The target is a cupin domain-containing protein from Hyphomicrobiales.

Target sequence: MSLVDIDQATAWDPRLDAIAAAPGNHHVLYEDDVIRVLSVTVAPGESEPVHHHRWPSVFVIDRLAKLRDFDGEGNEIALPFPATFDMPLILKLPPQPAHAVRNEDVVAVHGTRIEFKQGFPK

Starting minibinder: GDDDDDDEDDLVQFIRLAMKAIKAYMEEYGITSYEDVLEHIEELVEFFQEYVEEEAKKNPSYAKFKLSNFGPDDIKAIIQAVILFLDYYEARR

The two are predicted to dock like this:
Amino acid sequence: MSLVDIDQATAWDPRLDAIAAAPGNHHVLYEDDVIRVLSVTVAPGESEPVHHHRWPSVFVIDRLAKLRDFDGEGNEIALPFPATFDMPLILKLPPQPAHAVRNEDVVAVHGTRIEFKQGFPK
Amino acid sequence: GDDDDDDEDDLVQFIRLAMKAIKAYMEEYGITSYEDVLEHIEELVEFFQEYVEEEAKKNPSYAKFKLSNFGPDDIKAIIQAVILFLDYYEARR
Repeated sequence: MSLVDIDQATAWDPRLDAIAAAPGNHHVLYEDDVIRVLSVTVAPGESEPVHHHRWPSVFVIDRLAKLRDFDGEGNEIALPFPATFDMPLILKLPPQPAHAVRNEDVVAVHGTRIEFKQGFPK
Repeated sequence: GDDDDDDEDDLVQFIRLAMKAIKAYMEEYGITSYEDVLEHIEELVEFFQEYVEEEAKKNPSYAKFKLSNFGPDDIKAIIQAVILFLDYYEARR
């Protein structure tokens, strides 16, 4: 693979993909040409390495924790959670540029992220 | 309420319905492992279609949901992903 496309500003650097940059937090459960399914966890007190999610996804969270989110420059950004919700929490998420989550709780967060390689179904 | 109040995203509704339908399928056919459910994926897709039709009749939250808006490859892929979620989630309860 060439290291990076010259049009880098709009490209998704594969070295920042979730399973490349944050392999301790993202484990592939299944992958084909349509979807990639990840088990995602952040341990108590852990901060993820910076990574991105190039594909739109549905993230089904079954174990929630007190989280903070930061962009690739370390600036805090808002979590995409609704004001109220039932468990499991189901989030429909666009592709997400470089970010890192910090778990400030005493329990792990866990969810299953269903990535749609060809865009959301219409 | 207005139609806007009823407009949960179609994909999220799909996933909620799939979670329910997979459990119903396993109960009806005495299947106790999610690995075994995957071996019956084509039959499960057909069961899911019937399940969605019945649920749309009796549950106002799903009255506007149309499974026909999804392509067959997407339907199968999403159901497989939900089985994997349920397998992980149920094993850790």

Every structure and binding outcome here is predicted by computation; none is measured.

## Candidate 1

Problem: Would a binder with Leu11→Gln + Asn69→Gly + Phe70→Tyr bind more weakly or more strongly than the starting design, our template?

Solution: Far more weakly, by prediction. Leu11 nestles against target Val58, Phe116, Phe120 and Pro121. Gln11 gains hydrogen bonds but leaves the first two, and binder Asp9 loses its salt bridge to target Lys92. The other swaps change few contacts, suggesting that this hydrophobic patch dislikes a polar partner.

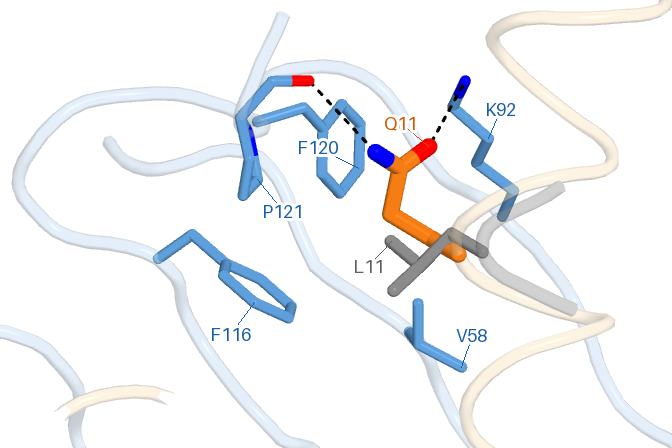
Leu11→Gln, with the old side chain gray, the new one orange, and target Val58, Lys92, Phe116, Phe120 and Pro121 blue. Throughout, dashed lines are the polar contacts of just the one model drawn; the text follows the consensus of the predictions, so the two can differ.

## Candidate 2

Problem: Should I expect Asp9→Asn + Asn69→Gln + Gln80→Glu to leave binding intact, or change it?

Solution: Expect a large change for the worse. Neutral Asn9 gives up the salt bridge to target Lys92, while Glu80 brings a negative charge near target Asp32. Either could hurt; position 69 only grazes the target before and after.

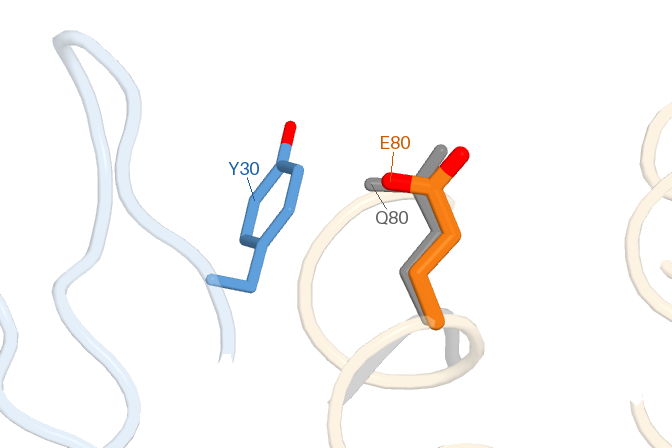
Gln80→Glu beside target Tyr30.

## Candidate 3

Problem: After Tyr51→Phe, how well does this binder bind?

Solution: About as well as before, by prediction. Neither side chain, on the binder's helix 3, makes lasting contact with the target, so the hydroxyl seems dispensable. The template stays.

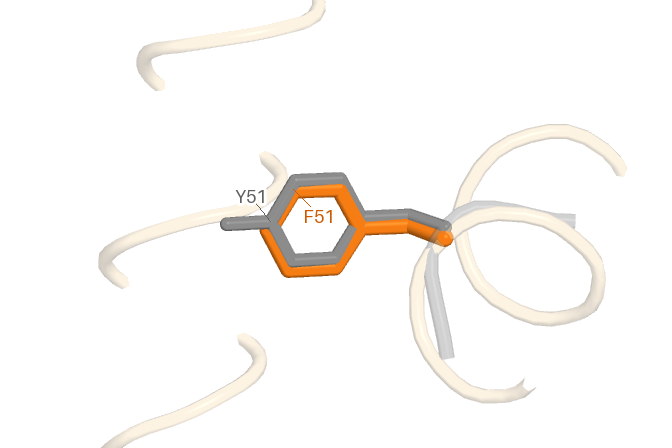
Tyr51→Phe, with no target residue near enough to draw.

## Candidate 4

Problem: Would Asp74→Glu + Ile78→Phe + Ala81→Leu weaken or strengthen binding?

Solution: Weaken it greatly, the prediction says. The original helix 4 residues rest on target Pro121, Phe116 and Ile114, respectively. Enlarging all three may crowd the interface, but the candidate cannot be placed reliably, so no contacts confirm this.

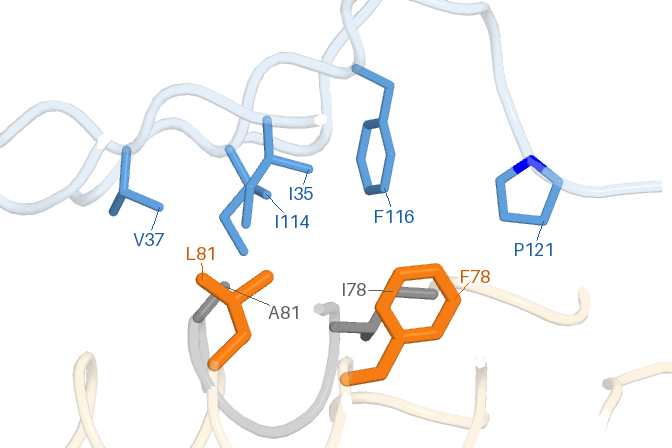
Ala81→Leu + Ile78→Phe near target Ile35, Val37, Ile114 and Phe116.

## Candidate 5

Problem: Should I expect Phe85→Leu to preserve binding, or alter it?

Solution: Preserve it, by prediction. On helix 4, Phe85 touches target Val60, Asp62, Pro88 and Thr112. Leucine keeps only Val60 and Thr112, which suggests that a large ring is unnecessary here. The template stays.

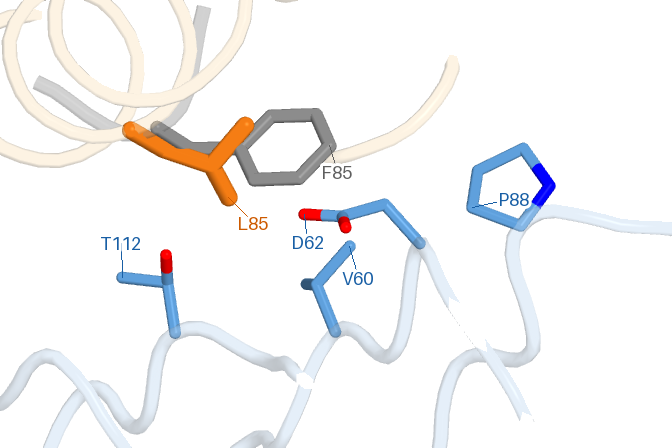
Phe85→Leu with target Val60, Asp62, Pro88 and Thr112.

## Candidate 6

Problem: After Ile15→Glu + Ala81→Gly + Leu84→Ile, how well does the binder hold?

Solution: Far less well, by prediction. In the template, Ile15 on helix 2 meets target Val58, Ala81 meets target Ile114, and Leu84 covers target Tyr30 and Val37. Burying a charge at 15 is a plausible cost, though the new complex is too uncertain to tell.

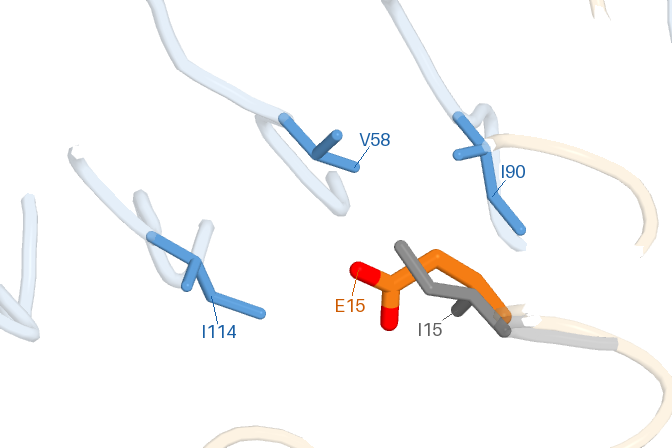
Ile15→Glu near target Val58, Ile90 and Ile114.

## Candidate 7

Problem: Would Ile78→Thr + Ala81→Gln + Phe85→Gln bind more weakly than the template, or more strongly?

Solution: Predicted binding is much weaker. The original residues cover target strand residues including Val60, Ile114 and Phe116. No dependable arrangement emerges for the candidate; making three positions polar at once probably spoils the hydrophobic match.

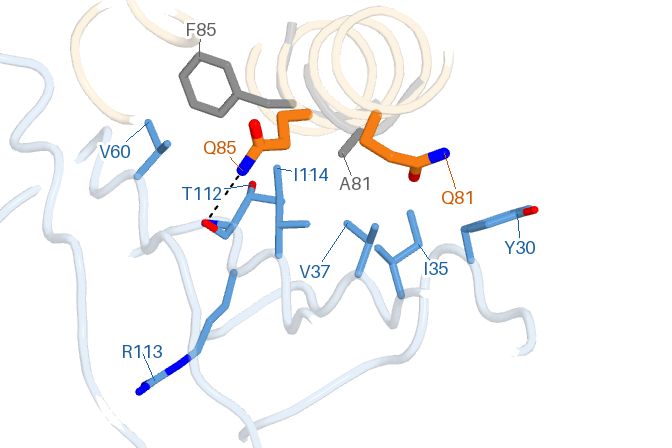
Phe85→Gln + Ala81→Gln near target Ile35, Val37, Val60, Thr112 and Ile114.

## Candidate 8

Problem: Should I expect Ala81→Ile + Leu84→Ile + Arg92→Glu to change binding?

Solution: Expect little change. The binder shifts, with Ile81 meeting target Ile35 and Phe116 instead of Ile114, and Ile84 keeping only target Tyr30. Arg92 sits near the like charge of target Arg63, whereas Glu92 hydrogen-bonds to target Ser39. Gains and losses apparently cancel, and the template stays.

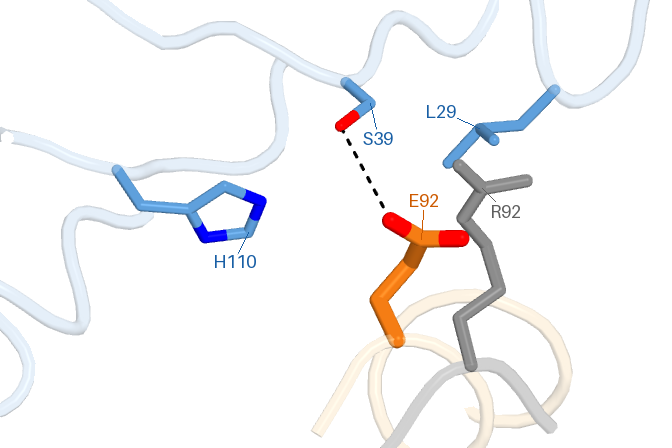
Arg92→Glu near target Leu29, Ser39 and His110, with the old binder laid onto the new pose.

## Candidate 9

Problem: After Phe85→His, how well does this binder bind?

Solution: Better than before, by prediction. Histidine still lies against target Val60 and Thr112 and adds a hydrogen bond to the latter. Binder Tyr89 also gains one to the backbone of target Gly111. A compact polar ring seems to suit this partly polar spot. This candidate becomes the template.

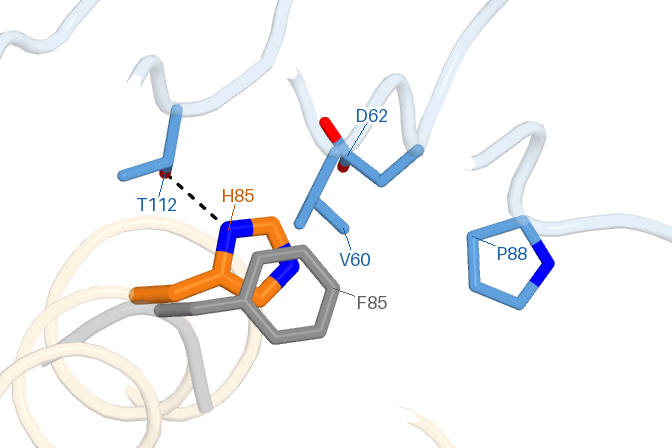
Phe85→His with target Val60, Asp62, Pro88 and Thr112.

## Candidate 10

Problem: Would Asp9→Ala + Ala77→Gln + Tyr88→Phe weaken or strengthen binding?

Solution: Weaken it, the prediction says. Gln77 adds a hydrogen bond to target Asp32, and Phe88 trades target Leu29 for His110. Ala9, however, cannot form the salt bridge to target Lys92. Both candidates that replace loop residue Asp9 fare worse, implicating its charge without isolating it.

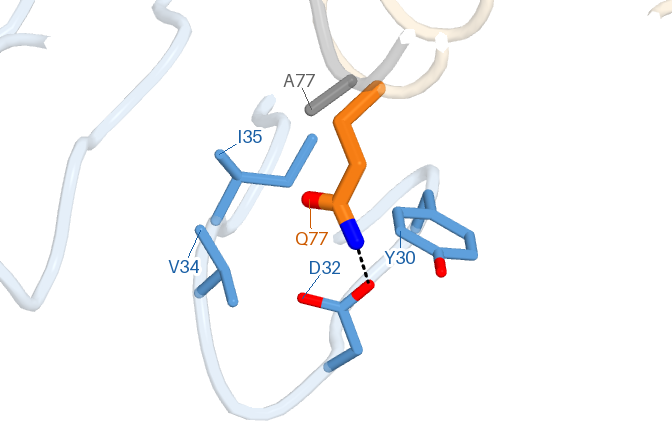
Ala77→Gln with target Tyr30, Asp32, Val34 and Ile35.

## Candidate 11

Problem: Should I expect Leu11→Met + Asp74→His + His85→Trp to leave binding intact?

Solution: No, expect it to fall sharply. Met11 loses target Phe116, while His74 stays on target Pro121. Trp85 drops the hydrogen bond to target Thr112, and binder Tyr89 loses its own to target Gly111. Bulk at 85 may be responsible, but the swaps cannot be separated.

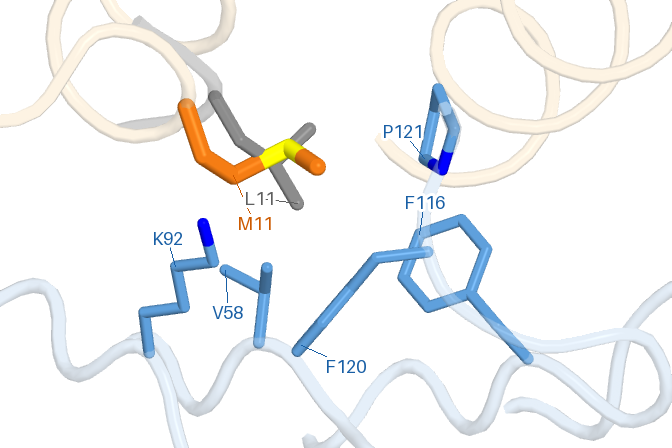
Leu11→Met among target Val58, Lys92, Phe116, Phe120 and Pro121.

## Candidate 12

Problem: After Ala77→Lys, how well does the binder hold?

Solution: Predicted binding is about the same. From helix 4, lysine keeps alanine's contact with target Ile35 and adds a salt bridge to target Asp32. It also hydrogen-bonds to target Tyr30, but binder Gln80 loses its bond to that residue, perhaps offsetting the gain. The template keeps Ala77.

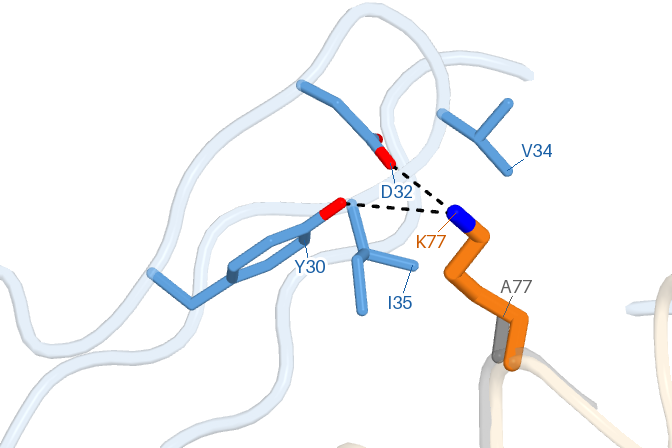
Ala77→Lys with target Tyr30, Asp32, Val34 and Ile35.

## Candidate 13

Problem: Would Leu11→Ile + Asp74→Glu + Tyr89→Leu bind more weakly or more strongly?

Solution: Neither; the predictions are roughly equal. Ile11 retains all of leucine's hydrophobic partners, and Glu74 stays on target Pro121. Leu89 keeps target Asp62 but loses His110 and Gly111, so tyrosine's extra contacts appear optional. The template stays.

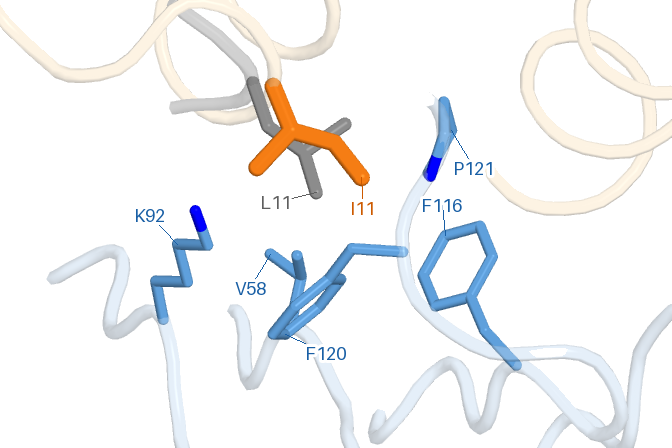
Leu11→Ile among target Val58, Lys92, Phe116, Phe120 and Pro121.

## Candidate 14

Problem: Should I expect Val12→Ile + Ala77→Lys + Tyr89→Val to leave binding intact, or change it?

Solution: Expect a change for the better. On helix 2, the longer Ile12 reaches target Lys92 as well as Ile90. Lys77 again engages target Tyr30 and Asp32. Val89 touches only target Asp62, and binder Tyr88 takes over the contact with target His110. Since Lys77 alone makes little difference, the gain presumably needs at least one of the other swaps. All three enter the template.

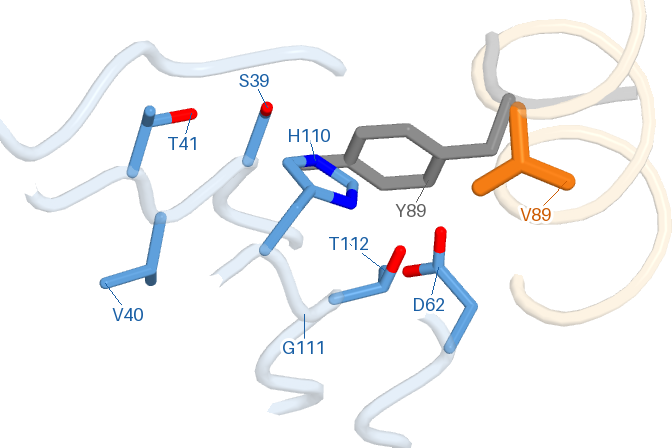
Tyr89→Val near target Ser39, Asp62, His110 and Gly111.

## Candidate 15

Problem: After Glu43→Lys + Phe70→Tyr + Ala81→Gly, how well does this binder bind?

Solution: About as well as before, by prediction. Position 43, on helix 3, has no lasting target contact, and loop residue 70 keeps a ring against target Pro121. Gly81 only brushes target Ile114, where alanine sits snugly, while binder Ile15 and Leu84 gain contacts that may compensate. The template stays.

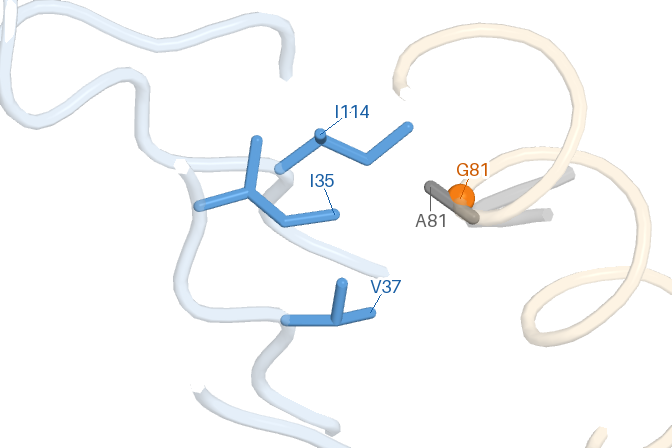
Ala81→Gly near target Ile35, Val37 and Ile114.

## Candidate 16

Problem: Would Ala81→Gly alone weaken or strengthen binding?

Solution: Neither, by prediction. Removing the methyl loosens contact with target Ile114, but binder Ile15 reaches target Ile90 and binder Leu84 reaches target Val37. This tolerance suggests that glycine alone does not explain candidate 6. The template keeps Ala81.

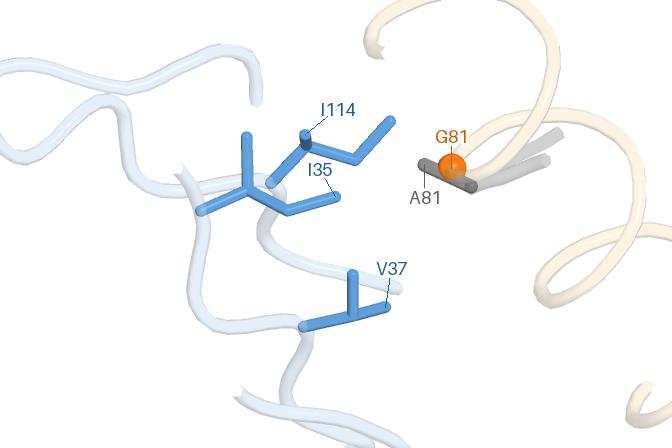
Ala81→Gly with target Ile35, Val37 and Ile114.

## The resulting design

The best design is candidate 14, which carries Val12→Ile + Ala77→Lys + Phe85→His + Tyr89→Val. It is predicted to bind far better than the start, with a confidently modelled interface.

Final sequence: GDDDDDDEDDLIQFIRLAMKAIKAYMEEYGITSYEDVLEHIEELVEFFQEYVEEEAKKNPSYAKFKLSNFGPDDIKKIIQAVILHLDYVEARR

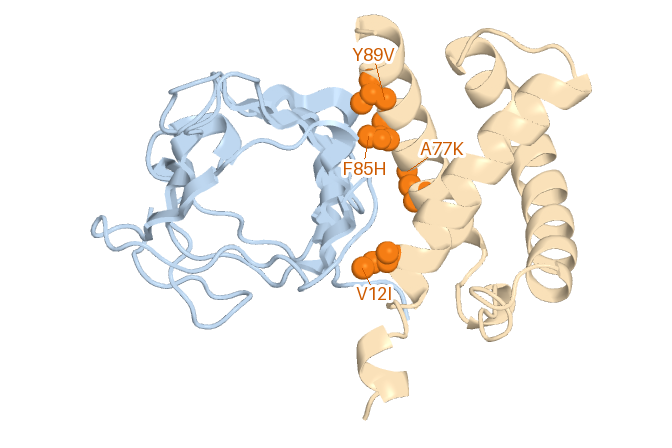
The final complex, with the target pale blue, the binder pale orange and side chains that differ from the start as orange spheres.

## What this target wants

The predictions favor hydrophobic side chains on binder helices 2 and 4, laid against the target's strands. Leucine or isoleucine at 11 covers target Val58, Phe116, Phe120 and Pro121. Binder Ile12, Ile15 and Ile78 meet target Ile90, Val58 and Phe116, respectively. Alanine or glycine suffices at 81, while isoleucine is tolerated in a shifted pose.

Around this core, they favor matched polar groups. The clearest is His85, bonding to target Thr112, the only swap that helps on its own. Asp9 pairs with target Lys92, and Lys77 with target Asp32, although Lys77 accompanies a gain only alongside Ile12 and Val89.

The predictions disfavor designs that remove the charge at 9, put an acid at 80 near target Asp32, make the core polar, enlarge 74, 78 and 81 together, or place tryptophan at 85. Each of these warnings comes from combined swaps, so the blame on any single residue remains an inference.